Side-chain swaps in a minibinder against a bacterial ABM domain-containing protein

The target is a bacterial ABM domain-containing protein.

Target sequence: MIDALIDEPVTLINAFTVPVDEAERFLHRWKDNARIMARQPGFLQARMYRSLVDDVELRFINVAEWESGKALDAARANPEFRASALRIVDDPDLHVTPRPVVYQVALEVQPGDLL

Starting binder sequence: LKLNHHHHGNYTPEESEEMYEVIWDIFLELLDKYGQLPFKKFMKKAEKRFKKLVPGIDKDDLKYAAKLLAFVYFLMYGYEAYLAGQ

Predicted structure:
């Protein structure tokens, strides 16, 4: 489980398969989940990226930053989040498959860095 | 819990919320009993448990439950655990 990542910052990257004609409905539903997560202790920020091309299988990618793996794990245990997560998948007009993976920063580069 | 034999999108909000509770209860029970199982083993045990908790279900109801169970697995163990279990 993610709590083995302990007290170090983690990044949850969740890639979604979403049919092109469901994009707006998916974003609308995702806002409900995002509001819940934004209130959780240790949430830092998230950005939902949308592909500029329509023929990409992984049309949306959400990148969420958390203070720690523990904070992410606690947020996932929240009952309001658990219900919200299943409502998105259960929506009869959405055919979404999530592919979440947890990362740590391996390299960070700023303009002008002398790596 | 008794589900009607619905086509996609025909469950009431109340039926859906009851299903969500069942799905999470199964996940937590299996986690407590076995720890993190490989995906295929998790799905086999979870579907068997679902059939015991919701007797008289048809194939559509089981397909619906399997969809939710797989999502919970991905959410809690990550996509890499799913790949390793294939």
């Amino acid at each position: 489980m993610i709590d083995a990542l302990i007290d170090e910052p983690v990044t949850l990257i969740n890639a979604f398969t979403v049919p092109v004609d469901e994009a707006e409905r998916f974003l609308h539903r995702w806002k409900d989940n995002a509001r819940i997560m934004a209130r959780q202790p240790g949430f830092l920020q998230a950005r939902m990226y949308r592909s500029l091309v329509d023929d990409v299988e992984l049309r949306f990618i959400n990148v969420a930053e958390w203070e720690s793996g523990k904070a992410l794990d606690a947020a996932r245990a929240n009952p309001e989040f658990r219900a919200s997560a299943l409502r998105i998948v259960d929506d009869p007009d959405l055919h979404v498959t999530p592919r979440p993976v947890v990362y740590q920063v391996a390299l960070e580069v700023q303009p002008g860095d002398l790596l | 819990l008794k589900l009607n034999h619905h086509h996609h999108g025909n469950y009431t909000p109340e039926e859906s919320e009851e299903m969500y509770e069942v799905i999470w209860d199964i996940f937590l029970e299996l986690l407590d009993k076995y720890g993190q199982l490989p995906f295929k083993k998790f799905m086999k045990k979870a579907e068997k448990r679902f059939k015991k908790l919701v007797p008289g279900i048809d194939k559509d109801d089981l397909k619906y439950a399997a969809k939710l169970l797989a999502f919970v697995y991905f959410l809690m163990y990550g996509y890499e655990a799913y790949l390793a279990g294939q």

All structures and changes in binding described here come from computation, not from measurement.

Round 1 applies W24Y/Y77F to the starting design, the first parent, and the modelled interface deteriorates sharply. In the parent, W24 lies against target R82 and L86 and hydrogen-bonds to the R82 backbone, while binder Y77 touches target M1. The variant cannot be placed reliably. Tyrosine may not match the reach of the indole ring, though the lost hydroxyl at position 77 could also matter.

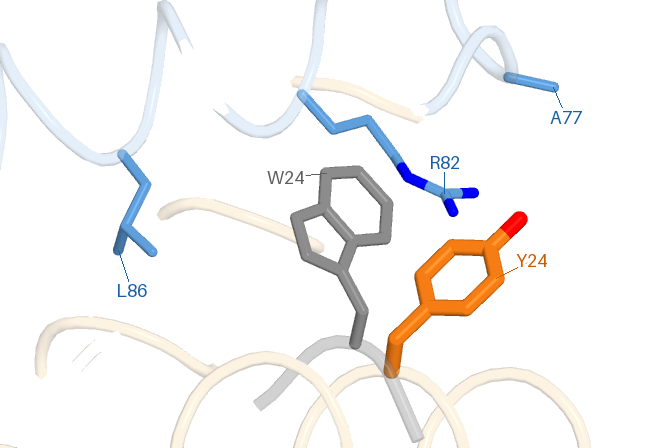
W24Y is shown with the old side chain in gray, the new one in orange, and target A77, R82 and L86 in blue. These views use one predicted model apiece and draw its polar contacts as dashes; the text counts only contacts that most of the models share.

In round 2, W24Y/L68Q is predicted to bind far worse, and no dependable binding mode emerges. Both original side chains rest on target L86, so shrinking one and making the other polar plausibly strips that leucine of its hydrophobic cover.

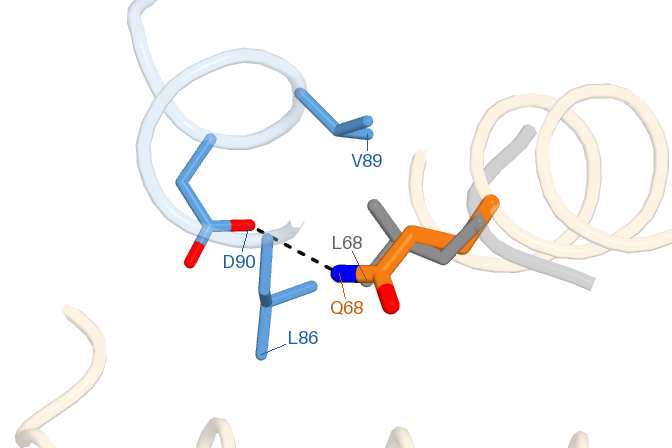
L68Q is shown with target L86, V89 and D90.

With W24N/F71L in round 3, the modelled interaction gets much weaker. Binder F71 normally spans a nonpolar patch formed by target A85, L86, V89 and P98. Losing two large aromatics probably leaves too little surface to bury, although the variant's placement is too uncertain to show this.

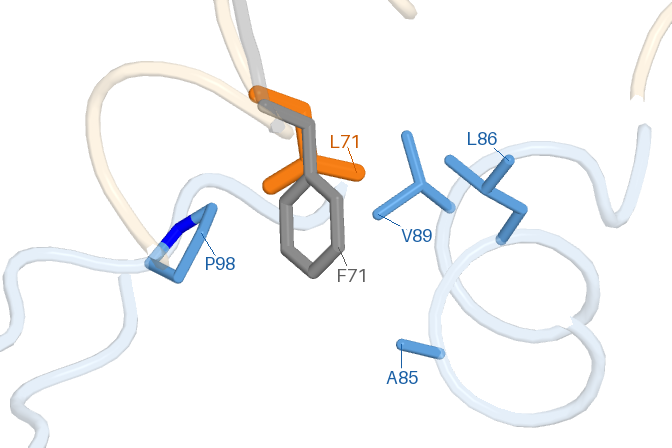
F71L, overlaid on the parent's pose, is shown with target A85, L86, V89 and P98.

Round 4 tests E17Y/L68M, and predicted binding is essentially unchanged. Binder position 17 trades a salt bridge with target R87 for contact with A83. M68 stays on target L86 and also reaches D90, as a flexible nonpolar chain can. Elsewhere, binder M76 meets target M1, and binder K67 loses its hydrogen bond to the target V89 backbone. These gains and losses may cancel, and the starting design remains the parent.

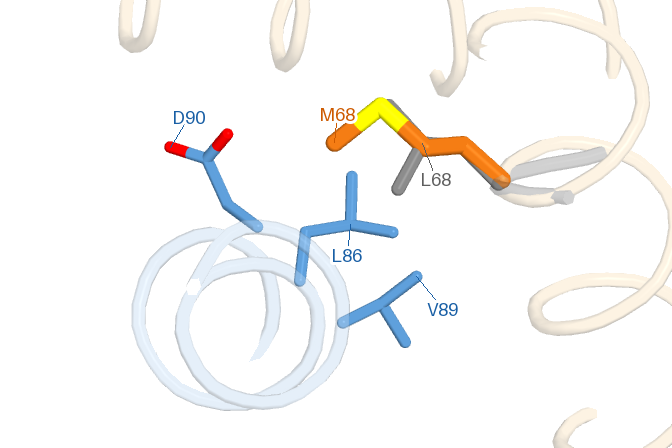
L68M is shown beside target L86, V89 and D90.

Round 5 introduces L28F/L31R on the binder's first helix, and the modelled interface improves. Where L28 only grazes target R82, F28 lies against both A77 and R82. L31 has no lasting partner, whereas R31 forms a salt bridge with target D73. Either addition, or both, may outweigh the packing lost between binder K67 and target V89 and between binder Y77 and target M1. This variant becomes the parent.

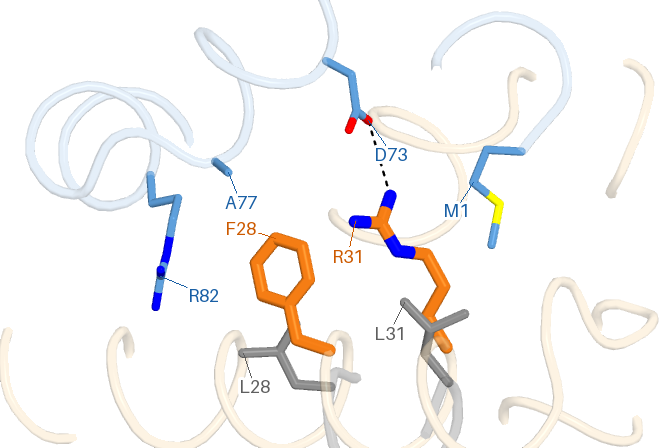
L28F and L31R are shown with target M1, D73, A77 and R82.

The round 6 variant, Q36L/M76F, is predicted to bind worse than this new parent. Binder loop residue 36 loses a faint contact with target M1, while position 76, on the third helix, rests on target R76 with either side chain. These small differences do not explain the decline.

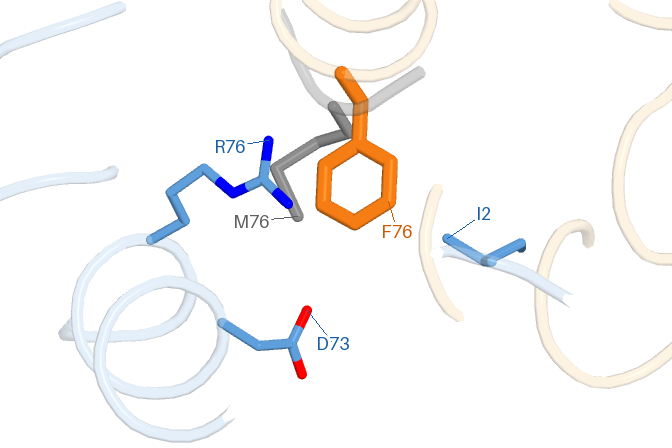
M76F is shown with target I2, D73 and R76.

In round 7, the single swap Y20W makes the modelled interaction weaker. Y20, on the first helix, lies across target L86, R87 and D90 and hydrogen-bonds to D90. Tryptophan instead contacts target R82, A85 and L86 and bonds to the R82 backbone. Binder W24 loses its own bond to that backbone, E17 its salt bridge, and I23 its contact with target L86. The larger ring appears to compete with its neighbours.

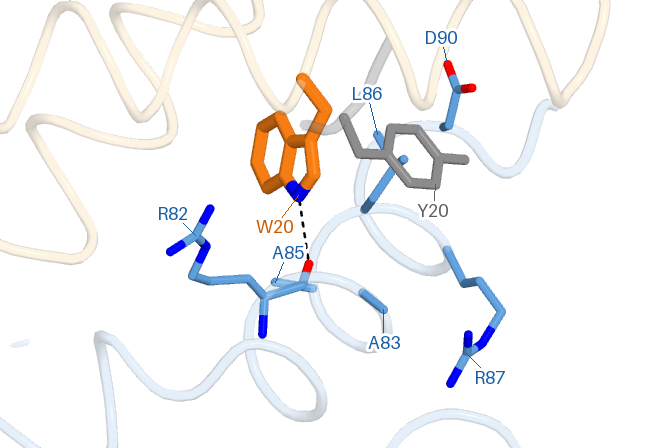
Y20W is shown among target R82, A83, A85, L86, R87 and D90.

Round 8 combines I23S/K67I, and the modelled interface deteriorates. The small, polar S23 no longer reaches target L86, and I67 merely brushes target V89, with no amine to bond to its backbone. The binder shifts: its S16 bonds to target D90, its Y20 turns from target R87 and D90 toward R82, and its E17 salt bridge breaks. Either original residue may help keep the helices aligned.

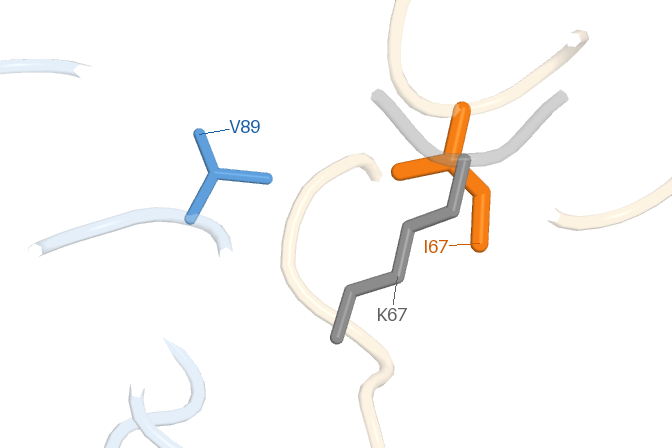
K67I is shown next to target V89.

For E17D/L68Y in round 9, predicted binding is far worse, with no trustworthy docking arrangement. Aspartate keeps the charge but may be too short to reach target R87, and tyrosine may crowd target L86 where the more pliable methionine fits.

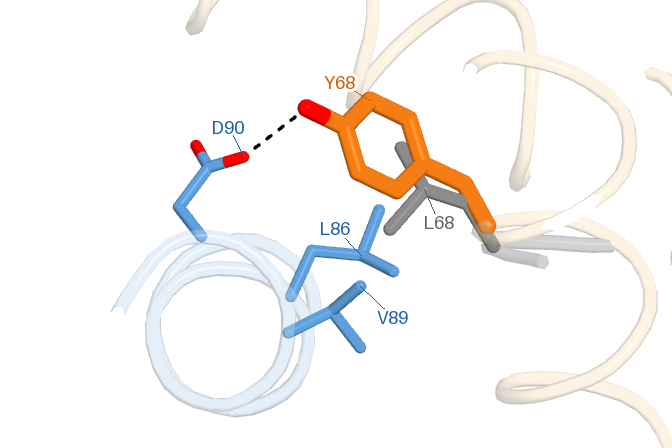
L68Y is shown with target L86, V89 and D90.

Round 10 brings E17L/L75Y, and the modelled interaction gets weaker. L17 cannot pair with target R87 and only skims A83. On the third helix, Y75 extends the leucine's contact with target F81 to R76 and A85, and binder K67 again lies against target V89. The added packing may not repay the missing salt bridge, but round 4 loses that bridge without a net penalty, so the tyrosine could also fit poorly.

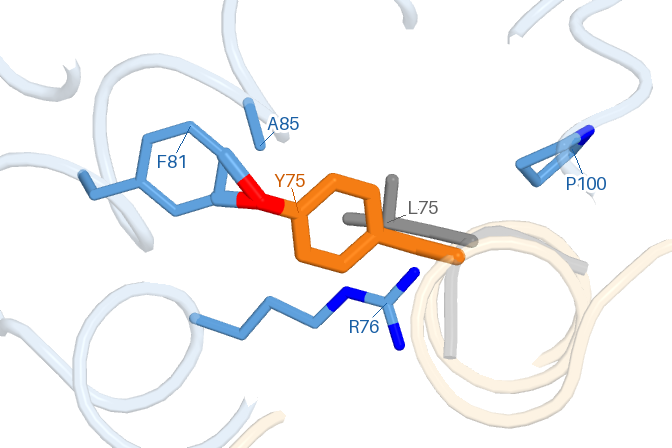
L75Y is shown with target R76, F81, A85 and P100.

In round 11, L75D alone is predicted to bind far worse, and the binder has no well-defined position on the target. The parent's leucine sits against target F81. Burying a carboxylate beside that ring would cost it its water without offering a countercharge, which suggests that this site needs a nonpolar side chain.

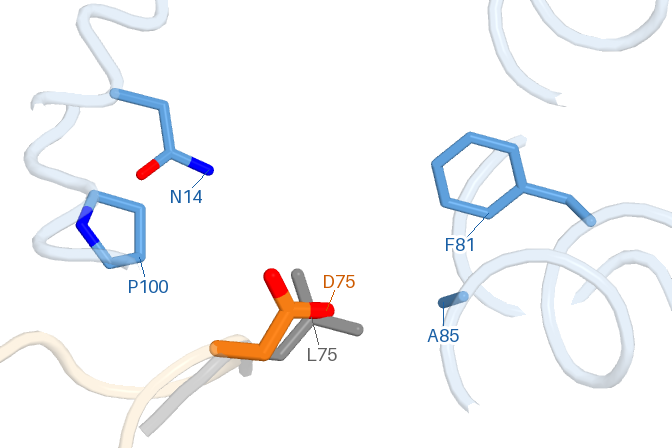
L75D is shown with target N14, F81, A85 and P100.

Round 12 takes M76F by itself, and the modelled interface deteriorates. F76 contacts target D73 as well as R76, and its backbone hydrogen-bonds to R76, but binder I23 and L68 both leave target L86. The rigid ring may gain local contact at the expense of the hydrophobic centre. This swap could also account for the decline in round 6, although those losses do not appear there.

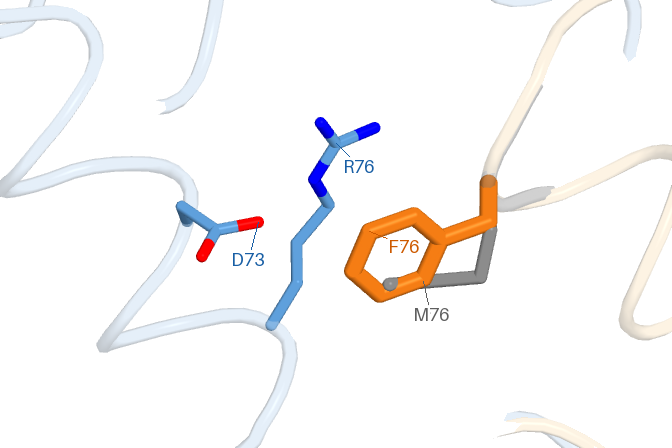
M76F is shown beside target D73 and R76.

With Y20R/Y79D in round 13, the modelled interaction becomes much weaker, and the complex cannot be modelled with confidence. Arginine at position 20 removes an aromatic ring and brings positive charge near target R87. Aspartate at position 79, on the fourth helix, removes the ring that rests on target R99. Each new residue has an opposite charge nearby on the target, but this apparently does not replace the packing.

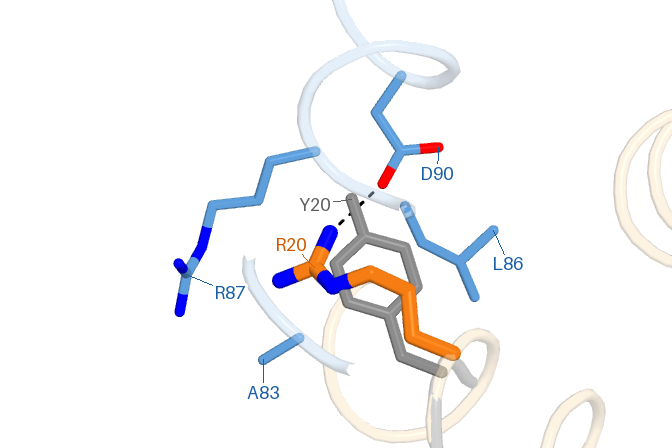
Y20R is shown with target A83, L86, R87 and D90.

Round 14 makes the swap S16K on the first helix, and the design is predicted to bind better. Serine scarcely reaches target D90, whereas the longer, positive lysine forms a salt bridge with it, the likely source of the gain. Binder Y77 also regains contact with target M1. The parent now carries S16K/L28F/L31R.

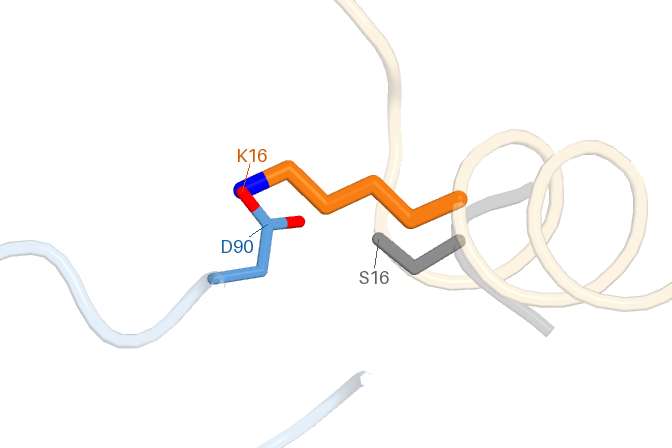
S16K is shown next to target D90.

Under Y20G/F28W in round 15, the modelled interface deteriorates markedly. W28 keeps the phenylalanine's contacts with target A77 and R82, but G20 retains only a trace of contact with target L86 and no bond to D90. Binder I23 and V72 also leave target L86, and the E17 salt bridge breaks. New packing of binder K67 on target V89 and binder F74 on target T97 does not compensate. The contacts point to the missing tyrosine, though neither swap is tested alone.

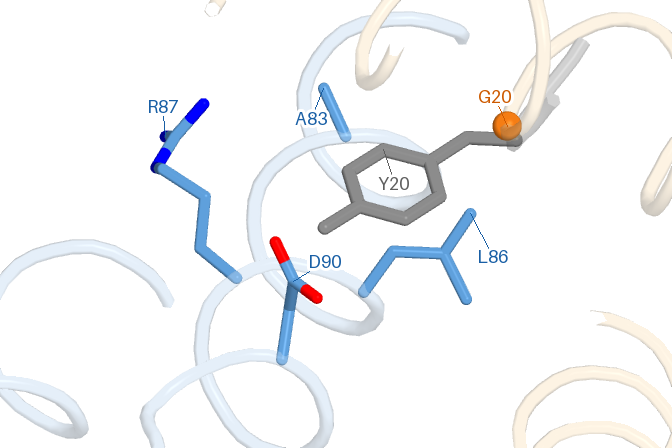
Y20G is shown with target A83, L86, R87 and D90.

Round 16 tests F28Q/F74P, and the modelled interaction gets much stronger. Q28 replaces aromatic packing against target A77 and R82 with a hydrogen bond to R82, a pairing that suits an amide and an arginine. Binder position 74 makes only glancing contact with target P100 before and after. Proline could alter the shape of the third helix, but the contacts do not fully explain so large a gain, and neither swap can be credited separately. Both pass into the parent.

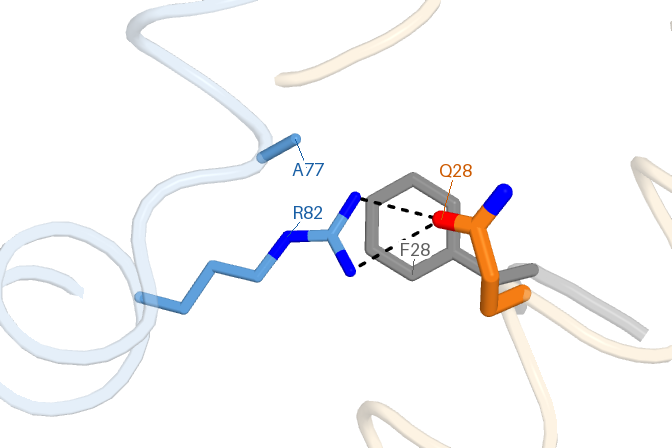
F28Q is shown with target A77 and R82.

In round 17, E17H/R31Y is predicted to bind far worse. H17 has no stable partner, and Y31 lies against target M1 and bonds to its backbone, so the salt bridges to target R87 and D73 are both gone. Binder L68 also loses contact with target D90, and binder F71 with target L86. Removing two charge pairs probably costs more than is saved by relieving the repulsion between binder R31 and target R82.

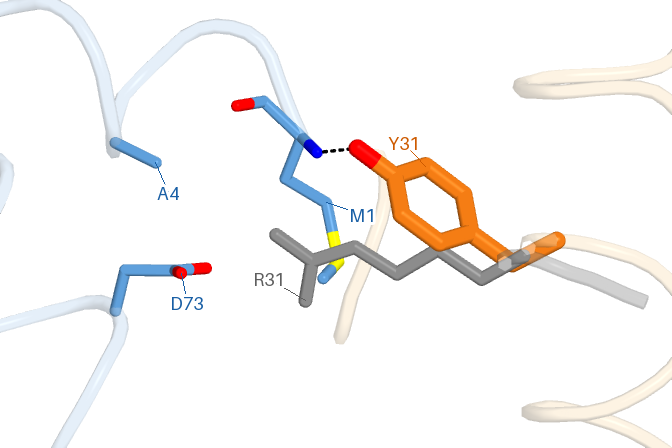
R31Y is shown with target M1, A4 and D73.

The best design overall is the round 16 variant, which differs from the start by S16K/L28Q/L31R/F74P. It is predicted to bind far better than the starting design, and its interface is modelled with confidence.

Final binder sequence: LKLNHHHHGNYTPEEKEEMYEVIWDIFQELRDKYGQLPFKKFMKKAEKRFKKLVPGIDKDDLKYAAKLLAFVYPLMYGYEAYLAGQ

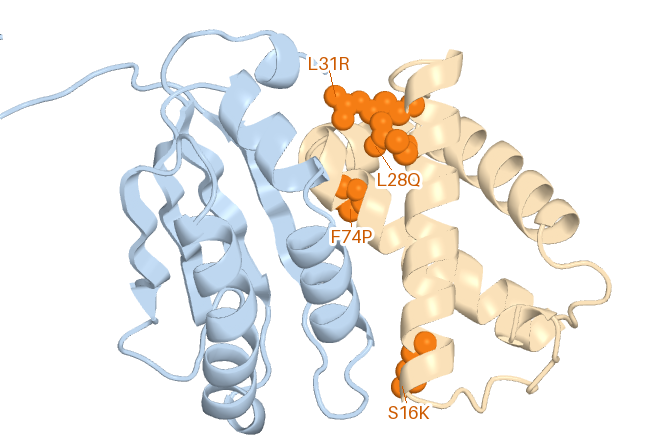
The final complex is shown with the target in pale blue, the binder in pale orange, and the side chains that differ from the start as orange spheres.

The predictions favor a binder that surrounds target L86 with hydrophobic side chains: aromatics at Y20, W24 and F71, and aliphatics at I23, L68 and V72, with methionine apparently tolerated at 68. Two of these also make polar contacts, binder Y20 with target D90 and binder W24 with the target R82 backbone. Beside this centre, the models favor leucine at 75 against target F81 and methionine at 76 against target R76, and they retain binder Y79 along target R99 and P100.

Around the rim, the predictions favor complementary polar residues: binder E17 for target R87, R31 for target D73, and Q28 for target R82, the last tested only together with P74. Target D90 is best met by hydrogen-bond donors and positive charge. Lysine at binder position 16 improves predicted binding, although in the final model the salt bridge to D90 comes from binder K67, alongside hydrogen bonds from Y20 and Y64. The predictions disfavor negative charge against target F81, replacing binder Y20, adding a ring at 76, and combinations that shrink the central aromatics or make the central aliphatics polar. A bulkier side chain that touches more of the target is no assurance of better predicted binding.